Biochemist: The target is an integrase from Burkholderiaceae, possibly just one domain of it: MVSKRAGISKDAIVTSDPHALERYVPDLQNWPASWRFEDEDIPFGQALVKVFTPFLQHLLTHGYARKTLHRHRDHLWMLGGHLIEVRHVDPDLAAMDARTLLLNEIHEFGGPLSRHLSEHEQNAFDATCKKLYRFLCPS

The starting design is an 83-residue minibinder: MDAQVAALIARAEETGDPKQQRMVRLHQRAIRRLHAIVREAGPGNVAFNAEAARFMERLKQRFIKLMKALVAWYEERMRREGR

The predicted pose of the binder on its target:
């Protein structure tokens, strides 16, 4: 066989520089552990990281300043922590998969209100959540 | 105010706008979560109960602000379609 023409097709999507995402979020694989209240939270956190990953890669393509990228990253980490927490408080939410719960907590204007954030900090957090919502629900 | 919140919830029901109805569900869920946390903390945790009351007011004001935006968007869409 001169070549496995069908098996040698170029990957149409070399969408990420693996080193770019790793430089941007070096601790991404540790986010589930950092969020957990119980070890049983780990699989959900891993599923949530899978939902976040395309958005993190998307942000890298927009020419944002490093400080802005870090802010969005840190806000996603905060959002993930919130999603784990609400599963422990609300049984209806504990049954949802990661993407479904995420889309139950963010909306076209932002995300959940946090009692730990100032108004300015909340606005910045909402800006990240709004971008994420538009990315997940294009139209 | 509770009366304004009730009016906005009723409007979402009457209009059937999915975006308004979703915002109502988000608000009601956030309220239920806060009530559950307050119940777990107990009435003796006075400082936390005071904080929770302030946070409840923030939730209400945010709901009112966002619902007013959604109502405006809905009315603009109706104006464009009904004309």
């Amino acid at each position: 066989m001169v070549s496995k023409r069908a098996g040698i097709s170029k990957d149409a999507i070399v969408t990420s520089d693996p080193h770019a995402l790793e430089r941007y979020v070096p601790d991404l694989q540790n986010w589930p552990a950092s969020w957990r209240f119980e070890d049983e939270d780990i699989p959900f956190g891993q599923a949530l990281v899978k939902v976040f990953t395309p958005f993190l890669q998307h942000l890298l393509t927009h020419g944002y300043a490093r400080k802005t990228l870090h802010r969005h990253r840190d806000h996603l980490w905060m959002l993930g922590g919130h999603l784990i927490e609400v599963r422990h408080v609300d049984p209806d939410l504990a049954a949802m998969d990661a993407r479904t719960l995420l889309l139950n907590e963010i909306h076209e204007f932002g995300g959940p209100l946090s009692r730990h954030l100032s108004e300015h900090e909340q606005n910045a957090f909402d800006a990240t959540c709004k971008k994420l919502y538009r990315f997940l629900c294009p139209s | 105010m509770d009366a304004q919140v009730a009016a906005l919830i009723a409007r979402a029901e009457e209009t059937g706008d999915p975006k308004q109805q979703r915002m109502v569900r988000l608000h009601q869920r956030a309220i239920r979560r806060l009530h559950a946390i307050v119940r777990e903390a107990g009435p003796g945790n006075v400082a936390f109960n005071a904080e929770a009351a302030r946070f409840m007011e923030r939730l209400k004001q945010r709901f009112i602000k966002l619902m007013k935006a959604l109502v405006a968007w809905y009315e603009e869409r109706m104006r464009r379609e009904g004309r």

How does it sit on the target?

Structural biologist: Every structure and outcome here is a model's prediction, plausible but unchecked by experiment. The binder uses two helices. On helix 2, K19, R22, M23 and L26 gather around target H107 and E108, while R29 and R33 reach toward target V89, L93 and E105. Helix 3 follows a target loop, with F55, R58, L59 and R62 around target L113, and L66, A69, L70 and W73 around target F109.

Biochemist: Take that design as the current lead. On helix 3, E51 grazes target R115 and L59 rests against target L113. How does a mutant with E51Y and L59V bind by comparison?

Structural biologist: It is predicted to bind far more weakly, with no reliable placement on the target. Losing a negative charge near R115 or shortening the side chain against L113 could be responsible, but I can't separate the two.

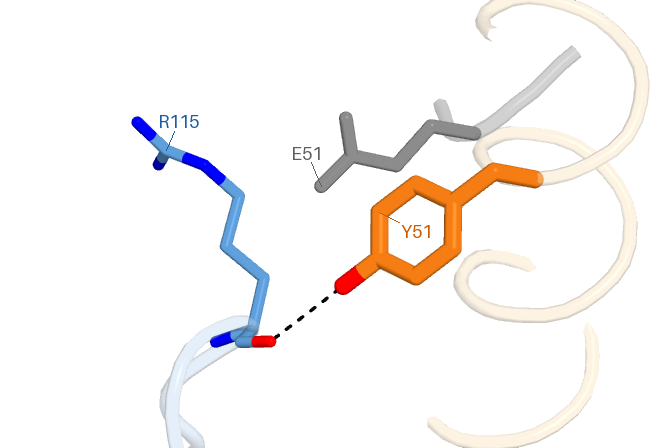
E51Y beside target R115, with the old side chain gray, the new one orange and the target blue. These views use one predicted model apiece and draw its polar contacts as dashes; a bond that most other predictions lack is treated as absent in the text.

Biochemist: On helix 2, R22 hydrogen-bonds to the backbone of target L103 and I106 and pairs with E108. Both it and L26 touch target H107. Is R22Y with L26E harmful or helpful?

Structural biologist: Very harmful, the prediction suggests, and no convincing bound arrangement emerges. Tyrosine probably cannot reproduce arginine's polar contacts, and glutamate brings negative charge toward an acidic stretch. Either could account for it.

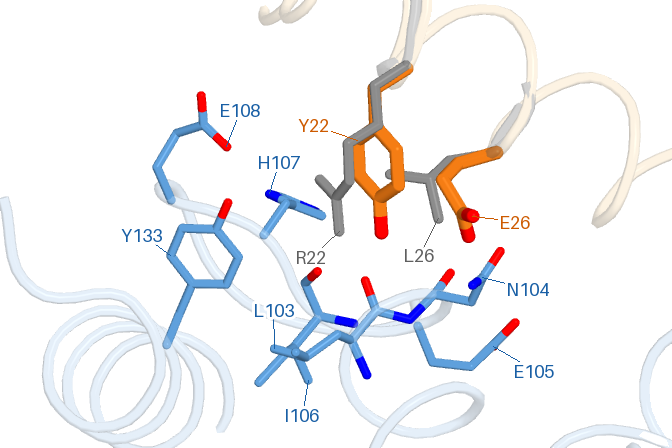
R22Y and L26E, laid onto the earlier design's pose, with target L103 through E108 and Y133.

Biochemist: F55, on helix 3, lies across target L113, S114 and R115. Give me a call on F55D: keep, cut, or indifferent?

Structural biologist: Cut; predicted binding worsens sharply. The mutant has no dependable pose. A short, charged aspartate is presumably a poor replacement for a broad ring covering the loop.

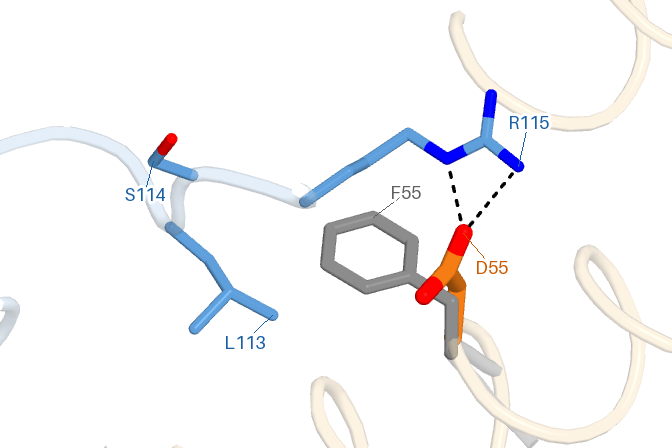
F55D with target L113, S114 and R115.

Biochemist: And what's the binding outcome of F55E, which puts a longer side chain at that same spot?

Structural biologist: A large predicted reduction, again without a trustworthy pose. Extra reach rescues nothing, which suggests the trouble is the negative charge, the missing ring, or both.

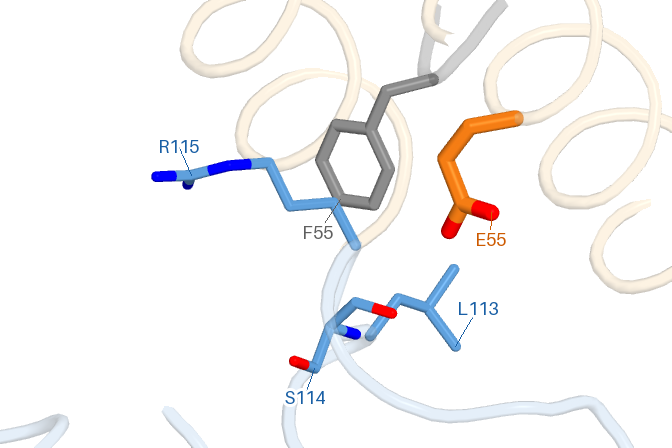
F55E beside target L113, S114 and R115.

Biochemist: Back to L59, which leans on target L113. Does L59I help or hurt?

Structural biologist: Neither, as modelled. Isoleucine still meets L113, probably because it offers similar nonpolar bulk. Binder R29 loses touch with target L93 at no evident cost. The starting design remains the current lead.

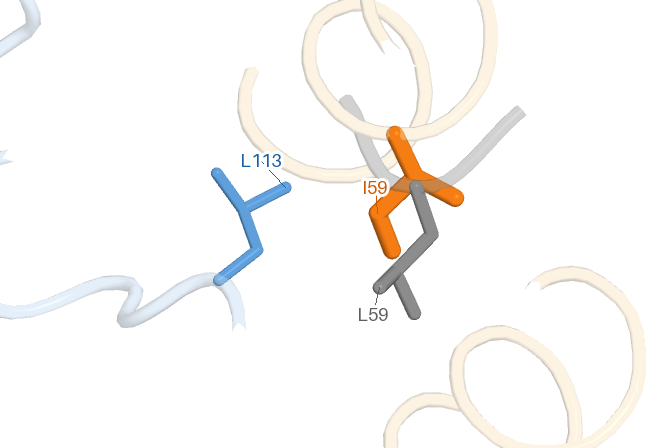
L59I next to target L113.

Biochemist: Further along helix 3, L66 sits against target F109. Describe how the L66H mutant binds compared with the current lead.

Structural biologist: It is predicted to bind far more tightly and becomes the current lead. H66 still contacts F109. Elsewhere, binder L26 picks up target N104, and binder R58 loses its hydrogen bond to the backbone of target L117. A flat ring may fit against F109 better than a branched leucine, though the contacts don't explain so large a gain.

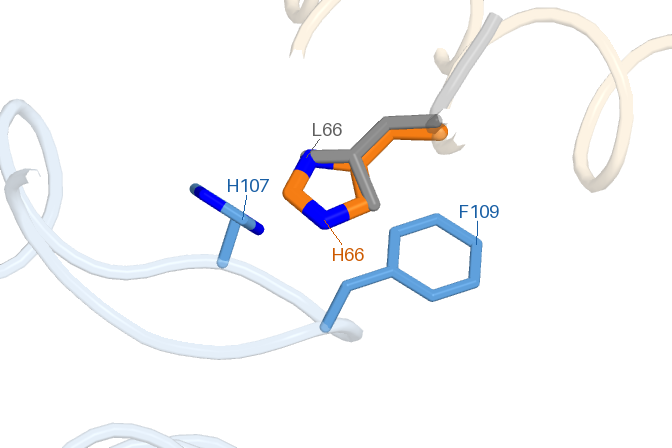
L66H with target H107 and F109.

Biochemist: R33, on helix 2, lies along target V86 and V89 and forms a salt bridge with E105. Is R33A harmful or helpful?

Structural biologist: Harmful, by the prediction, so R33 stays. Alanine makes no lasting contact with the target and is probably too short to span the gap.

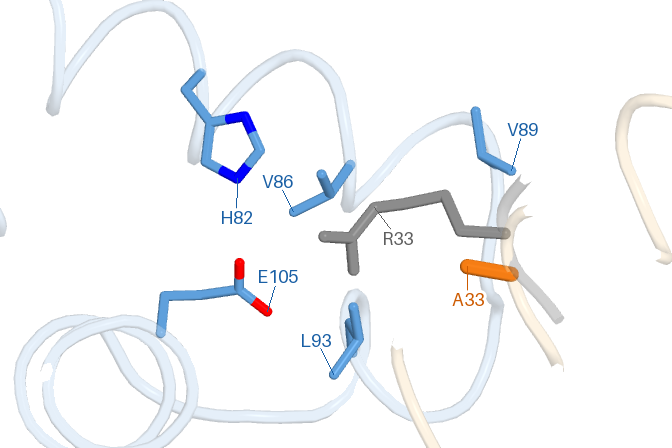
R33A with target V86, V89, L93 and E105.

Biochemist: Also on helix 2, R22 holds the backbone of target L103 and I106 and pairs with E108, while I37 only brushes target V89. Your call on R22K with I37E: keep, cut, or indifferent?

Structural biologist: Keep; predicted binding improves, and both join H66 in the current lead. K22 retains the backbone hydrogen bonds, gives up E108 and touches target N104. E37 forms a salt bridge with target R115. Binder R29 and R33 now pair with target E105 and E85, respectively, while binder L26 leaves target N104 and H107. Better charge pairing may explain the gain, but neither substitution can be credited alone.

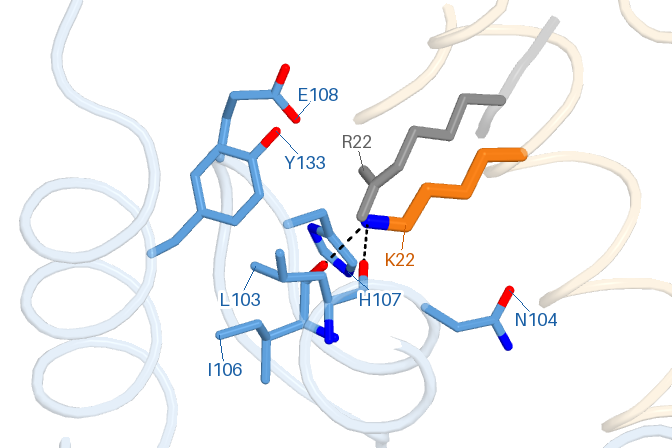
R22K with target L103, N104, I106 and E108.

Biochemist: On helix 3, F48 rests on target R115 and L59 on target L113. What's the binding outcome of F48Y with L59Y?

Structural biologist: A predicted reduction, so neither is kept. Y48 hydrogen-bonds to R115 and Y59 still touches L113, but binder F55 and R58 both lose L113, and F55 also loses target S114. The larger residue at 59 may crowd its neighbours off the loop, although F48Y could contribute.

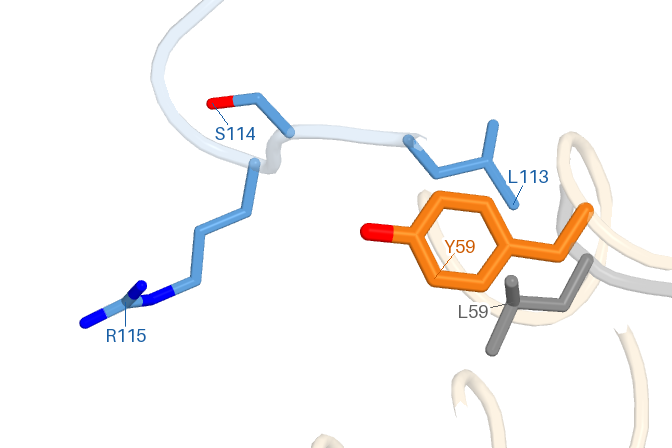
L59Y with target L113, S114 and R115.

Biochemist: A50 and Q61, both on helix 3, have no persistent contact with the target. Does A50E with Q61R help or hurt?

Structural biologist: Neither, in the model, and the current lead stands. The new side chains don't engage the target either, which is probably why their charges matter so little.

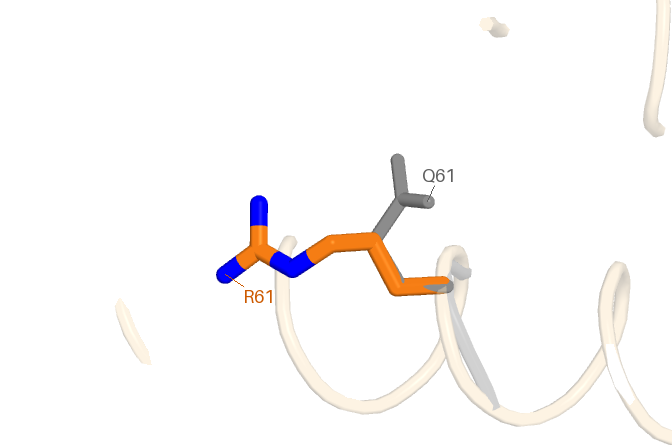
Q61R, with no target residue close enough to be drawn.

Biochemist: H66 lies against target F109. How does the H66F mutant compare with the current lead?

Structural biologist: It is expected to bind about equally well, so H66 stays. Phenylalanine keeps F109 and also reaches target H107. That fits the idea that a ring is what counts here, more than histidine's polar nitrogens.

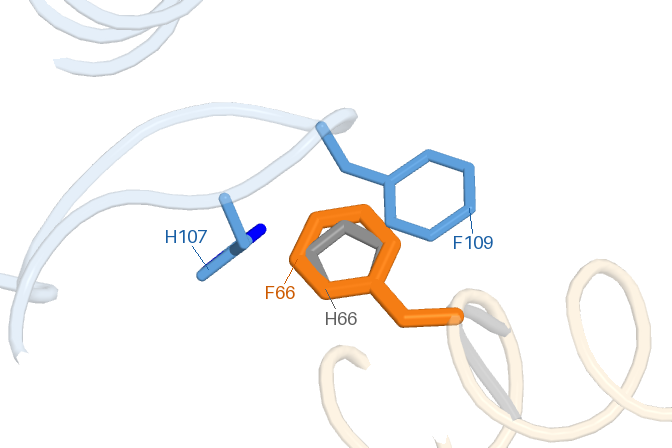
H66F beside target H107 and F109.

Biochemist: E37 pairs with target R115, and H66 has that F109 contact. Is E37Y with H66E harmful or helpful?

Structural biologist: Severely harmful, according to the prediction. Y37 touches R115 without the salt bridge and hydrogen-bonds to target E85, which binder R33 releases. E66 still meets F109, but a carboxylate is likely a poor partner for a nonpolar ring. Either substitution could carry much of the cost.

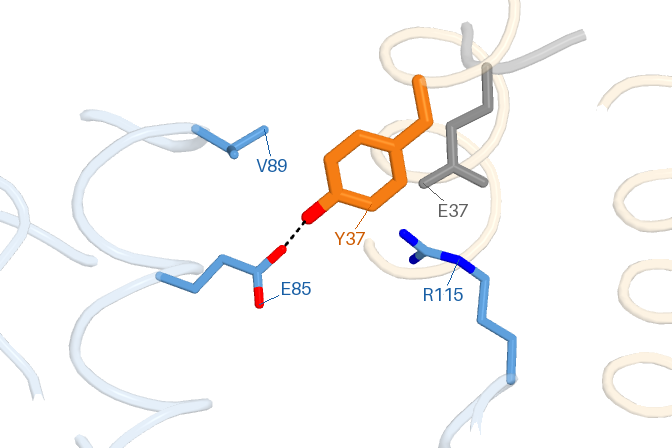
E37Y with target E85, V89 and R115.

Biochemist: I31, on helix 2, has no regular partner on the target, while W73, on helix 3, covers target E108 and F109. Keep, cut, or indifferent on I31M with W73R?

Structural biologist: Indifferent; computed binding is flat, and neither is carried forward. M31 stays out of the interface. R73 maintains contact with F109 and forms a salt bridge with E108, perhaps making up for the lost ring.

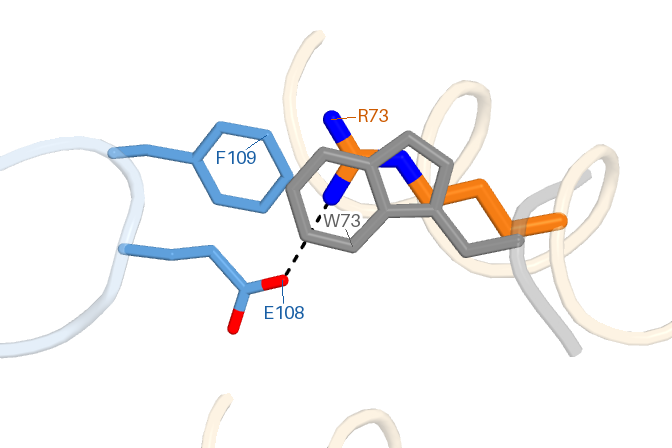
W73R beside target E108 and F109.

Biochemist: In the current lead, R33 pairs with target E85. What's the binding outcome of R33Y?

Structural biologist: No meaningful shift is predicted, so R33 remains. Tyrosine trades the salt bridge for contact with target V89. Given the alanine result, this position seems to need reach more than a positive charge.

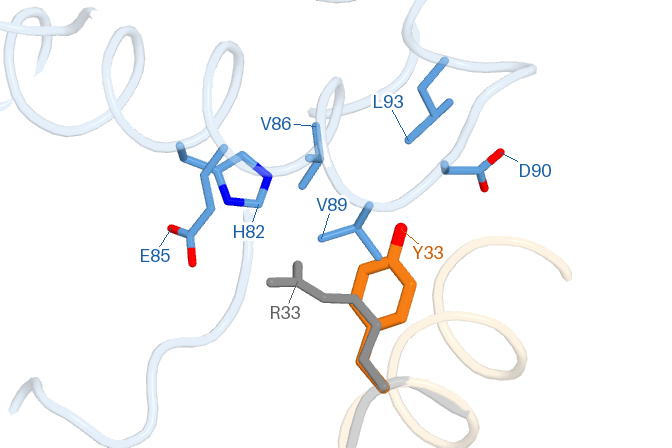
R33Y with target E85, V86, V89 and L93.

Biochemist: L70, on helix 3, presses against target F109. Does L70K help or hurt?

Structural biologist: It hurts predicted binding. K70 still touches F109 and gains a salt bridge with target E108, but binder K19 loses E108 and binder M23 loses F109. The lysine seems to take over an existing partner while putting charge into a nonpolar cluster, so a new salt bridge need not be a net gain.

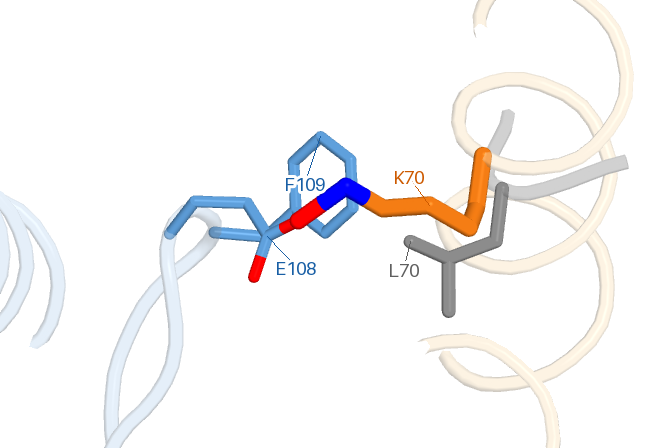
L70K with target E108 and F109.

Biochemist: R62, on helix 3, hydrogen-bonds to the backbone of target G111, lies against L113 and pairs with D126. L70 borders target F109. Describe how a mutant with R62L and L70D binds relative to the current lead.

Structural biologist: Far more weakly, as modelled. L62 retains only the L113 contact. D70 remains against F109 but places its negative charge near target E108. Lost polar contacts and charge repulsion are both plausible causes, and their shares are unknown.

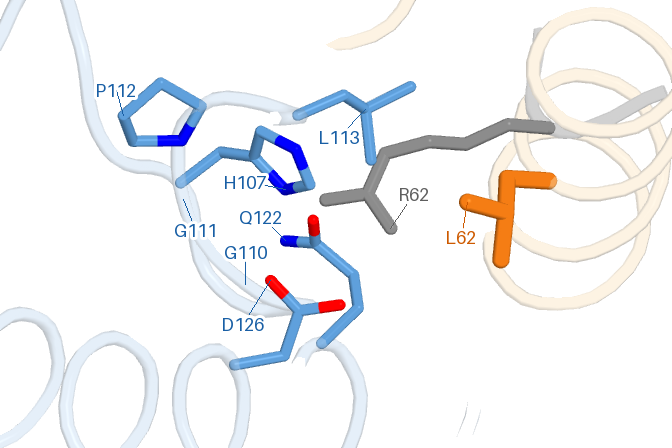
R62L with target G111, L113 and D126.

Biochemist: F55 still spans target L113, S114 and R115. Is F55H harmful or helpful?

Structural biologist: Neither, going by the prediction, so F55 stays. Histidine touches the same residues. Set beside aspartate and glutamate, it suggests that some polarity is acceptable when the side chain is a flat, largely uncharged ring.

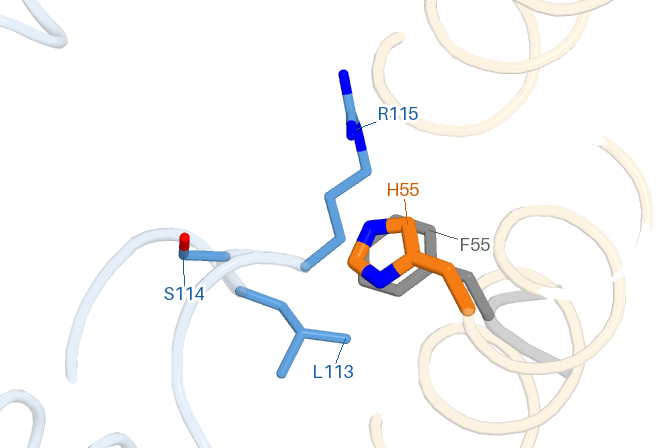
F55H alongside target L113, S114 and R115.

Biochemist: K19, on helix 2, lies against target E108 and forms a salt bridge with it. Give me a call on K19R: keep, cut, or indifferent?

Structural biologist: Indifferent; expected binding is level, and K19 stays. Arginine preserves the salt bridge, so either positive side chain seems to serve. Meanwhile, binder R33 shifts from target E85 to V86 and V89.

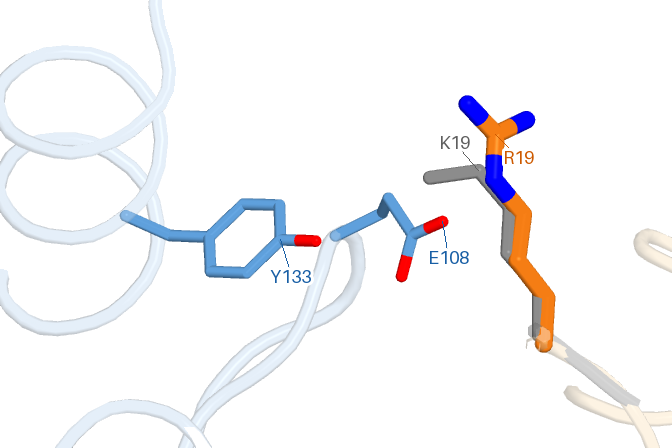
K19R with target E108 and Y133.

Biochemist: Which design comes out best overall?

Structural biologist: The one carrying R22K, I37E and L66H. It is predicted to bind far better than the starting design, and its interface is modelled with confidence. Its sequence is: MDAQVAALIARAEETGDPKQQKMVRLHQRAIRRLHAEVREAGPGNVAFNAEAARFMERLKQRFIKHMKALVAWYEERMRREGR

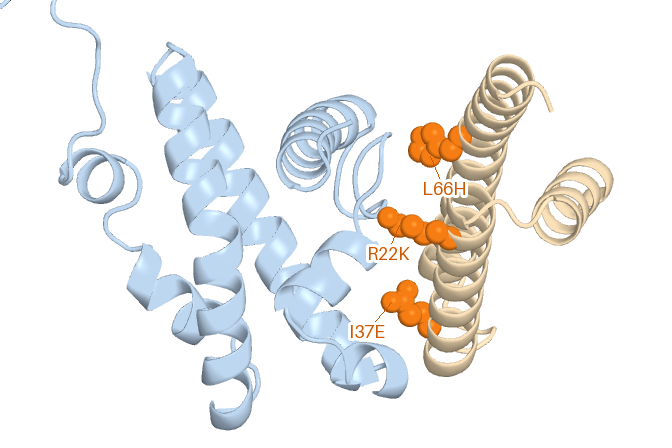
The whole final complex, with the target pale blue, the binder pale orange and the side chains that differ from the start as orange spheres.

Biochemist: So what does this target want from a binder?

Structural biologist: The predictions favor close cover of two nonpolar residues on the target loop, F109 and L113. Against F109, they favor a ring at binder position 66, either histidine or phenylalanine, with leucine at 70. Position 73 accepts tryptophan or arginine. Against L113, they favor a ring at 55 and leucine or isoleucine at 59.

Around those patches, the favored design matches the target's polar groups. It has a positive residue at 19 for E108, lysine at 22 for the backbone of L103 and I106, arginine at 62 for G111 and D126, and glutamate at 37 for R115. The evidence for 22, 37 and 62 comes only from paired substitutions. Position 33 does best with a long side chain, whether charged or aromatic, while 31, 50 and 61 appear tolerant.

The predictions argue against acids at 55, alanine at 33 and lysine at 70. Less certainly, because these came in pairs, they also disfavor acids at 26, 66 and 70, tyrosine at 22, leucine at 62, and a smaller or much larger side chain at 59.